# Mutating a minibinder against a Haematospirillum YbjN domain protein

A tryptophan stood out among the strand residues that formed most of the binding site on the target, a YbjN domain-containing protein from Haematospirillum. All structures described here were computer models of the complex, and all outcomes were predicted from them rather than measured.

Target sequence: MPAIAADEPFTEDSIDHPINRIERLATRNAWIFERRSETEAAVQIPGQWGSWCLYLVLARELDVLHLSCTFDMKIPDDAKERVLELLVLLNERCWIGHFTIWLDEGIPMFRHTLLAPELTVTDNTVEDMIDIAVAECERVFPAFRFVLEEGMDARRAIDACLFDVAGAA

Starting 63-residue minibinder: MKKSSDRFTTFEELAEKGDSTARENLQIFDAFGERLEKIEEIYEILKKKFGDRARIITLTLFF

Co-folded model of the target and the binder:
């Protein structure tokens, strides 16, 4: 683990800057990447069910690194209550991050915020945040499809999703 | 897919070529940016009123 960058704050001009770490990861993996500001970046990562779009924010004054991973789907108004039940059941199993709906946009997403007061964020930590978000979204995406497209009950959708993954392994 | 040593493929480049998913994602990024700007404005107001507690209040409300 590289040493904490010796009391240096997060800056865009440092190789240790969290957004620069994400940029390097995207370059190595040939991911779609866009820097939206000094402290905000988006990356698109391919997955089994399509691609995952991640938005990363270094909220410098709040000392947090925030990640939102959005699903490429919209939740229709008449399905929102059933999806709320799904969210409760999914989140019961989450130890890191959580699933929610961005209600204004109708988009499901996974969110994770790392508190980093006066701490450096390593390459491994940034990679783990991204990897966990993609893995969690990959694992649960079929349950959203079962509920939305097949009208499946949320508990059965999760059981089918988790059992299928366990059976495949 | 071949890796480019100098350049990323960006969402804006894809949207210019007609990729509708990229256009939707760019709108989502704008919405994230607008939300963050509002959070920062609220944080500055809270900081003036609550001092050091403003950080925790802002985090628990918005993050």
């Amino acid at each position: 683990m590289p040493a904490i960058a010796a009391d240096e704050p997060f800056t865009e001009d440092s190789i240790d800057h969290p957004i620069n770490r994400i940029e390097r990861l995207a370059t190595r993996n040939a991911w779609i990447f866009e820097r939206r500001s000094e402290t905000e970046a988006a990356v698109q990562i391919p997955g089994q069910w399509g691609s995952w779009c991640l938005y990363l924010v270094l909220a410098r004054e709040l000392d947090v690194l925030h990640l939102s991973c959005t699903f490429d789907m919209k939740i229709p108004d008449d399905a929102k209550e059933r999806v709320l039940e799904l969210l409760v059941l999914l989140n019961e199993r989450c130890w890191i991050g959580h699933f929610t709906i961005w209600l204004d946009e109708g988009i499901p997403m996974f969110r994770h915020t790392l508190l980093a007061p006066e701490l450096t964020v390593t390459d491994n930590t940034v990679e783990d945040m991204i990897d966990i978000a993609v893995a969690e979204c990959e694992r649960v995406f079929p349950a959203f499809r079962f509920v939305l497209e097949e009208g499946m009950d949320a508990r059965r959708a999760i059981d089918a999703c988790l059992f299928d993954v366990a059976g495949a392994a | 897919m071949k890796k480019s040593s100098d350049r990323f493929t960006t969402f804006e480049e894809l949207a210019e070529k007609g990729d509708s998913t990229a256009r939707e994602n760019l709108q989502i990024f704008d919405a994230f940016g607008e939300r963050l700007e509002k959070i920062e404005e609220i944080y500055e107001i809270l900081k003036k009123k609550f001092g050091d507690r403003a950080r925790i209040i802002t985090l628990t409300l918005f993050f």

The binder's opening loop and helix 1 ran alongside target I32, F33 and E34. Helix 2 crossed the strands bearing target Y55 and the tryptophan, W102, while helix 3 met target L62 and V64. Each candidate was made from, and compared with, the best design so far, called the parent.

## T10Y and R55K

The candidate with T10Y and R55K ranked worse than the starting design. In helix 3, lysine traded arginine's hydrogen bond to the target L62 backbone for a salt bridge with target D63. Loop position 10 stayed peripheral. The binder shifted and lost backbone hydrogen bonds to target F33 and E34, plausibly the greater cost.

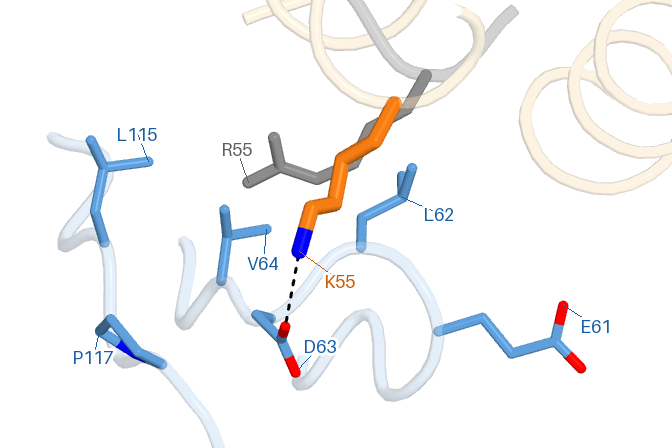
R55K near target L62 and D63, with the old side chain gray, the new one orange and target residues blue. These views use one predicted model apiece and draw its polar contacts as dashes; the text follows the consensus of the predictions, so the two can differ.

## F29E and L59I

The predicted effect of F29E with L59I was negative. In helix 2, F29 had rested against target R36, A42, C53 and Y55; glutamate lost A42 and C53, a nonpolar patch probably ill suited to a charge. In helix 3, I59 kept target V64 and exchanged L62 for L115.

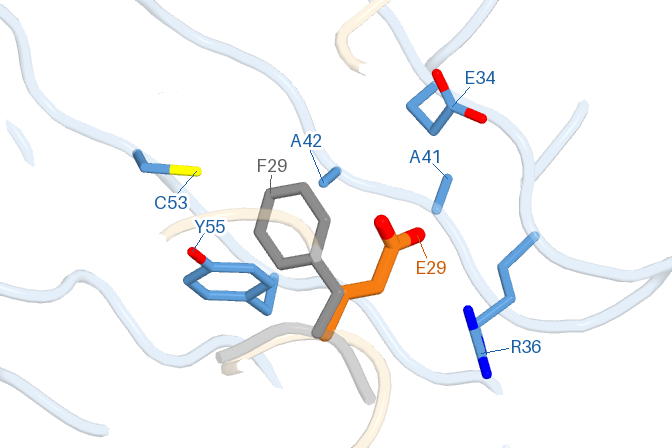
F29E with target R36, A42, C53 and Y55.

## F8P and A31R

F8P with A31R ranked better and became the parent. Proline gave up the loop's packing against target E23, A26, T27 and F33, merely brushing I32. In helix 2, R31 retained alanine's contact with target W102 and added a salt bridge to target E105. That pairing may have helped, as might a stiffer loop.

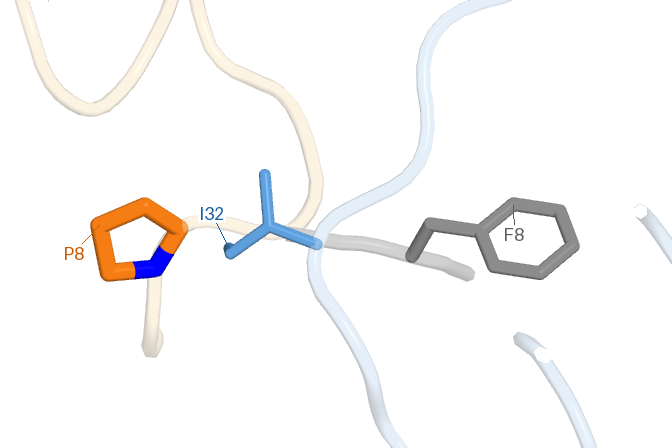
F8P beside target I32, with the old binder laid onto the new pose.

## L26A and F32L

With L26A and F32L, both in helix 2, the candidate was expected to be a far weaker binder. L32 still met target Y55 and W102 but no longer reached S68 and T70, suggesting that it underfilled the ring's space. L26 had only grazed the target, although shortening it could also have mattered.

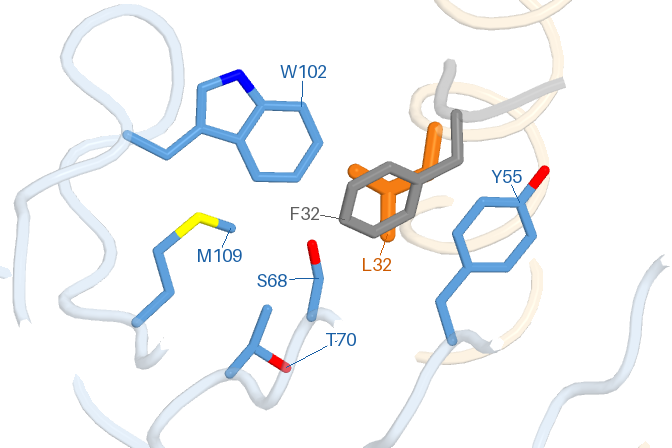
F32L among target Y55, S68, T70 and W102.

## F11W and L26D

Combining F11W and L26D gave a worse ranking. In helix 1, tryptophan lost phenylalanine's contacts with target V43 and C53, and neighboring binder E12 lost its backbone hydrogen bond to target E34, perhaps through crowding. D26 gained a salt bridge to target R36 but brought a like charge near E34.

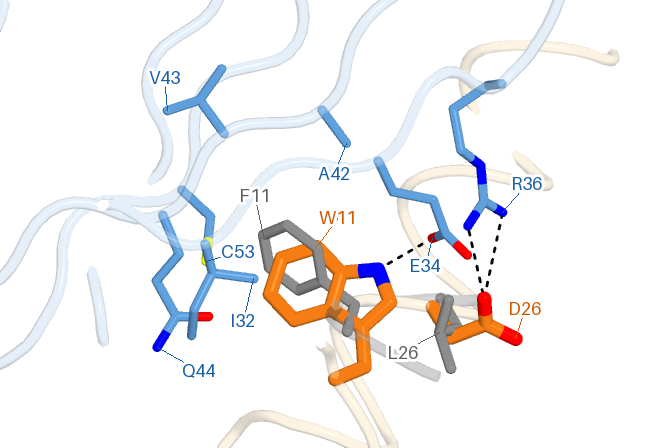
F11W and L26D with target E34, R36, V43 and C53.

## N25Y and F32Y

The helix 2 mutations N25Y and F32Y had a negative predicted effect. Position 25 remained against target C53, while Y32 kept target Y55, S68 and W102 but lost T70. The added hydroxyl may have been hard to accommodate there.

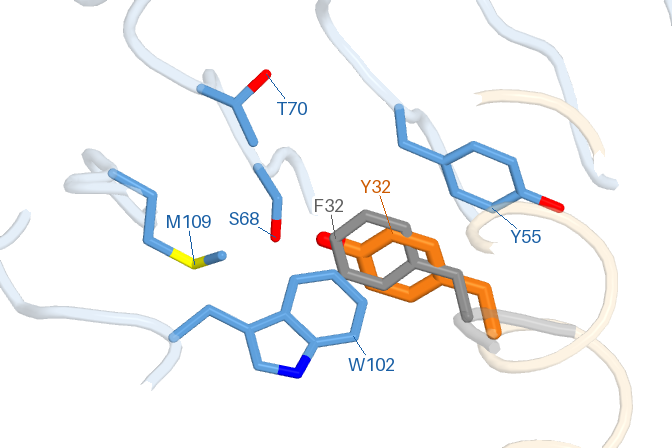
F32Y among target Y55, S68, T70 and W102.

## N25R and R31A

N25R with R31A ranked about level with the parent and was not kept. R25 stayed on target C53 and added hydrogen bonds to Q44 and S51, whereas A31 surrendered the salt bridge to target E105. Gain and loss may have canceled, or both may have been unimportant.

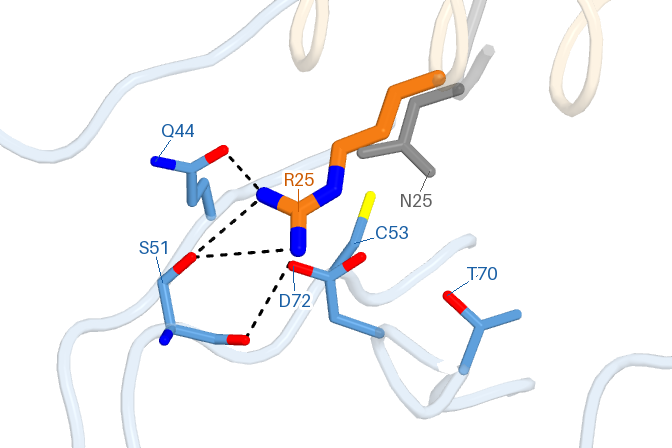
N25R near target Q44, S51 and C53.

## R35E and L59I

R35E with L59I was expected to be a stronger binder, and both mutations were carried forward. In helix 2, R35 had faced the like charge of target R111; glutamate formed a salt bridge there and a hydrogen bond to target W102. I59 again moved from target L62 to L115, and binder R31 lost its bridge to target E105. Relief of repulsion was a plausible cause, though isoleucine may have contributed.

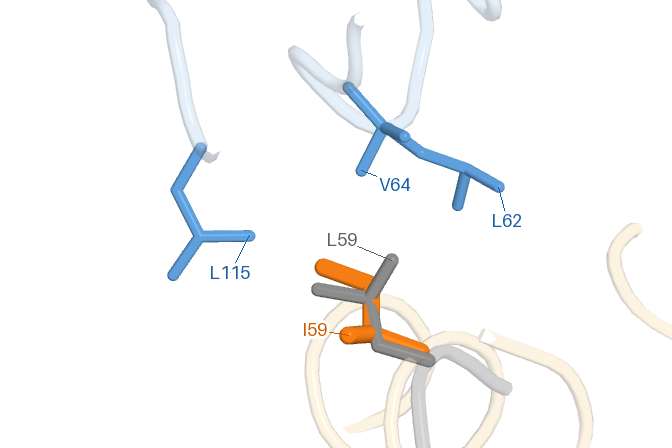
L59I with target L62, V64 and L115.

## E12T and L36F

The predicted effect of E12T and L36F was positive, making this candidate the parent. In helix 1, threonine gave up a salt bridge with target R36 but replaced repulsion from target E34 with a hydrogen bond, keeping the existing backbone bond. In helix 2, F36 extended leucine's coverage of target E40 and V57 to A59. Either change could have accounted for the gain.

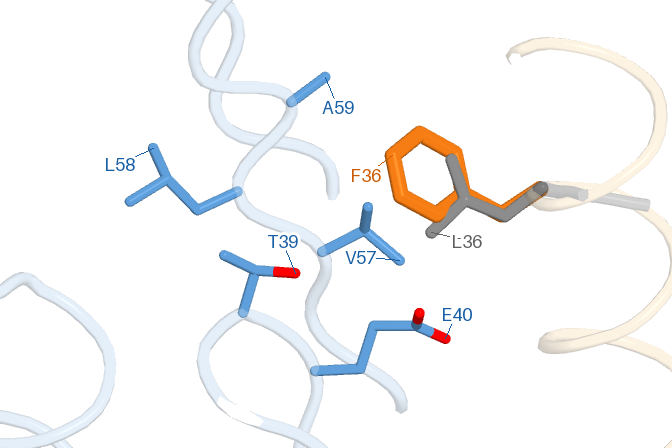
L36F with target E40, V57 and A59.

## T21K and G33S

T21K and G33S left the ranking essentially unchanged, so the parent stood. Both helix 2 positions had made little or no target contact. K21 now formed a salt bridge with target D72, and S33 a hydrogen bond with target E40. Such polar contacts may only have repaid the cost of displacing water.

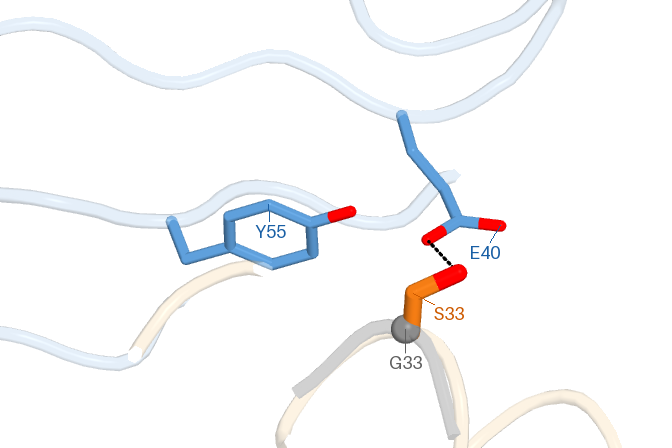
G33S beside target E40 and Y55.

## L26V and T58K

The candidate carrying L26V and T58K ranked worse. Position 26 remained marginal, and K58 in helix 3 lay against target L62 as threonine had. These contacts did not explain the result, although packing against target W102 and E40 loosened elsewhere, and valine generally suits helices less well than leucine.

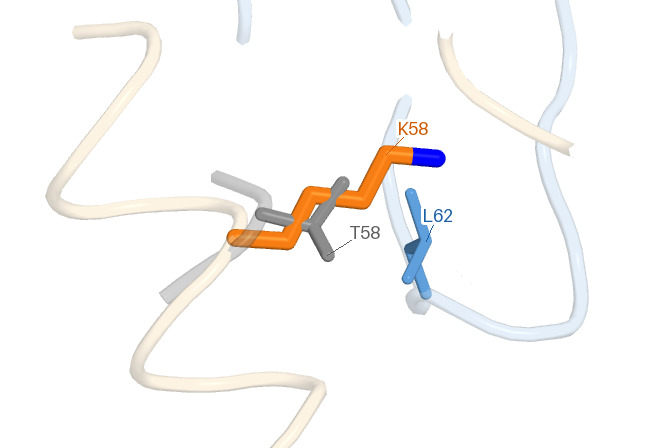
T58K beside target L62.

## D30V and E35F

D30V with E35F ranked far worse. These helix 2 mutations removed salt bridges to target R36 and R111, respectively. Valine only skimmed R36, and phenylalanine found no stable partner, even in target W102. Binder R31 also lost the bridge it made to target D104 in the parent. Nonpolar side chains apparently offered little in return.

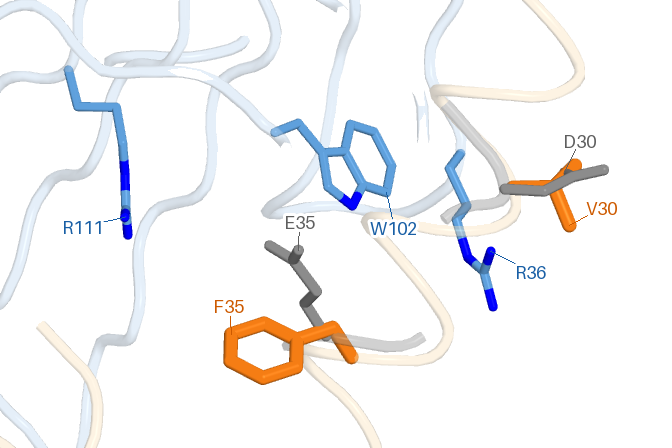
E35F and D30V with target R36, W102 and R111.

## F29Y and T58E

A weaker binder was predicted from F29Y and T58E. Y29 preserved contact with target A42, C53 and Y55, and E58 with target L62, so the mutated residues gave no clear explanation. Binder F11 lost target C53, hinting that the hydroxyl disturbed the patch both rings shared.

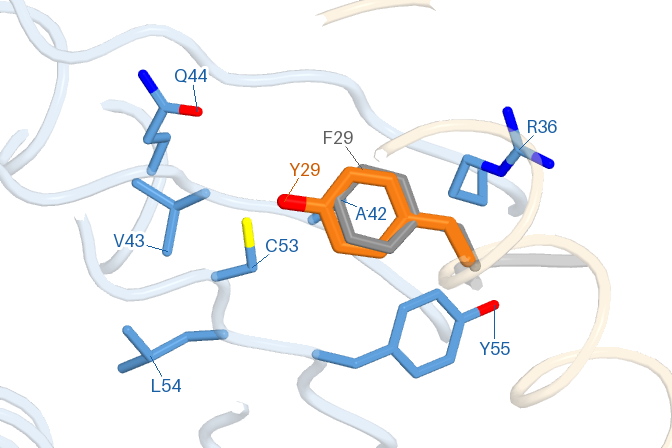
F29Y with target A42, C53 and Y55.

## D30W and E35R

D30W and E35R together ranked below the parent. W30 leaned on target R36 and R35 on target W102, but the salt bridges from both positions disappeared, along with the hydrogen bond to W102. Packing seemingly did not make up for the lost charge pairing.

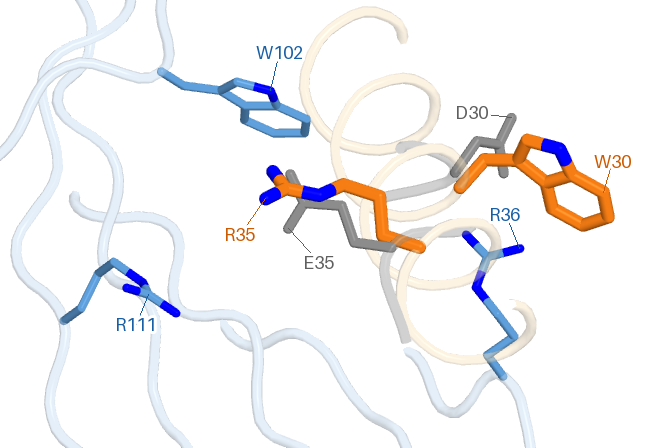
E35R and D30W with target R36, W102 and R111.

## E35K and F36L

For E35K with F36L, the predicted effect was negative. Lysine lost the bridge to target R111 and most contact with W102, while L36 no longer reached target A59. Binder F32 also parted from target M109. Both charge and packing may have contributed.

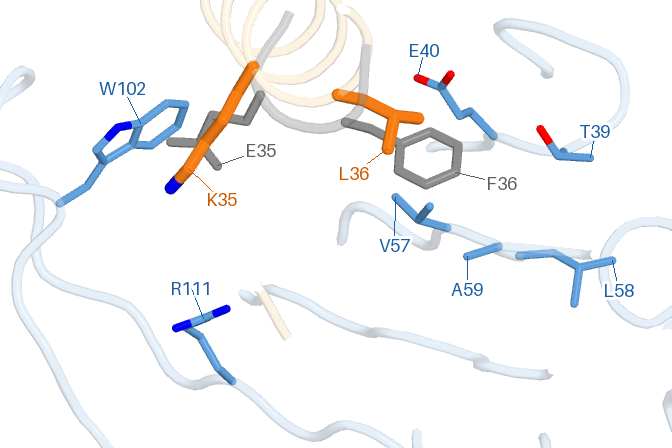
F36L and E35K with target V57, A59, W102 and R111.

## F11V and F29I

F11V with F29I was predicted to be neutral and was not adopted. V11 lost target A42, V43, Q44 and C53, yet kept its backbone hydrogen bond to target E34 and added one to F33. I29 still covered target A42 and C53, exchanging Y55 for E34. Aromatic rings thus appeared dispensable in this combination, perhaps helped by the extra backbone pairing.

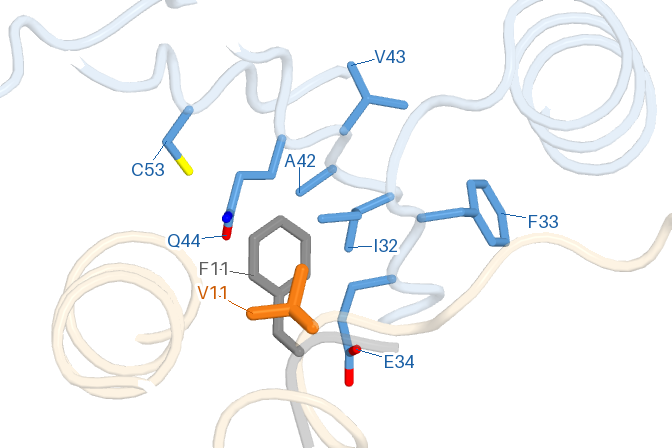
F11V with target I32, F33, E34 and A42.

## L14R and E35K

L14R with E35K ranked about the same, and the parent was retained. In helix 1, R14 met target I32 as leucine had. K35 lost target W102 and R111, while binder F36 moved from target E40 and A59 to Y55 and H66. The contacts did not establish why losing the salt bridge was tolerated here.

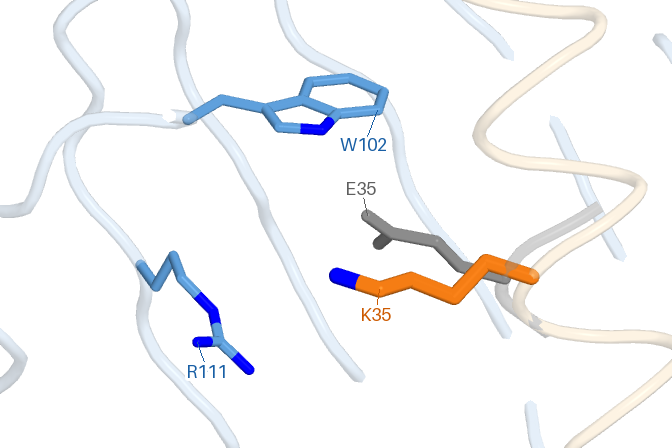
E35K with target W102 and R111.

## N25Y and F29D

N25Y with F29D was expected to bind more weakly. Aspartate abandoned target A42, C53 and Y55 for a salt bridge with R36, while Y25 spread from target C53 onto A42. Binder T9 also lost its backbone pairing with target F33. As with F29E, an acid seemed a poor substitute for nonpolar packing.

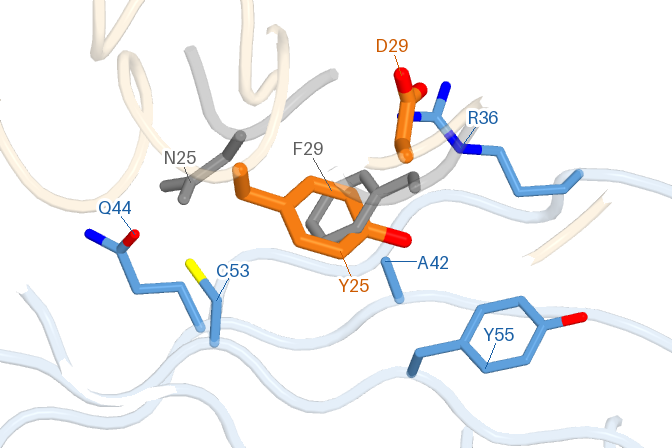
F29D and N25Y with target R36, A42, C53 and Y55.

## F11M and E35R

The pairing of F11M and E35R ranked worse. Methionine preserved phenylalanine's contacts except target F33. R35 stayed against target W102 but lost the hydrogen bond to it and the bridge to target R111. Charge reversal was the likelier cause, though it was not isolated.

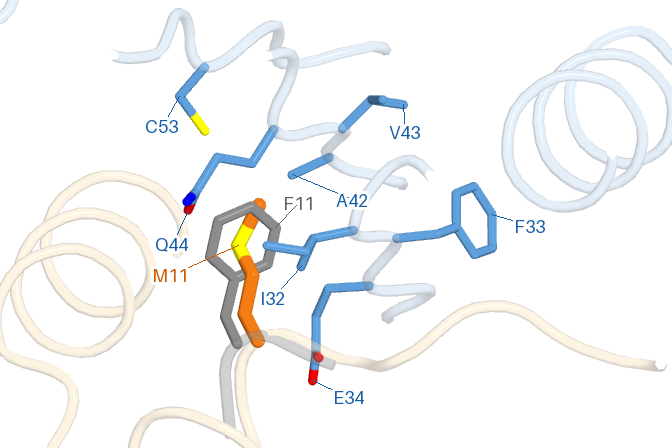
F11M with target I32, F33, E34 and C53.

## The resulting design

The best design carried F8P, E12T, A31R, R35E, L36F and L59I. It ranked far better than the start, and its interface was predicted with confidence.

Final sequence: MKKSSDRPTTFTELAEKGDSTARENLQIFDRFGEEFEKIEEIYEILKKKFGDRARIITITLFF

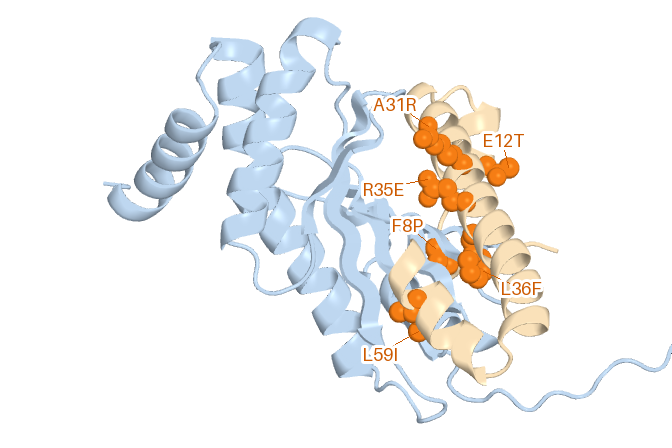
The final complex, with the target pale blue, the binder pale orange and side chains that differ from the start as orange spheres.

## What the target wants from a binder

Because mutations came in pairs, preferences at single positions remained inferences. The predictions favored a hydrophobic face on helix 2: phenylalanine at 32 against target Y55 and W102, phenylalanine at 36 over target V57 and A59, and a nonpolar residue at 29 on target A42 and C53. Binder F11 and F29 served about as well as V11 with I29. The best design also paired its backbone at 9, 11 and 12 with target F33 and E34, and set I59 against target V64 and L115.

Around this core, the predictions favored matched polar groups: threonine at 12 beside target E34, arginine at 31 near target D104 and E105, and acids at 30 and 35 facing target R36 and R111, although one candidate tolerated K35. They disfavored candidates with leucine or tyrosine at 32, an acid or tyrosine at 29, tryptophan at 11, or arginine or phenylalanine at 35. New polar contacts at binder positions 21, 25 and 33 brought no evident gain.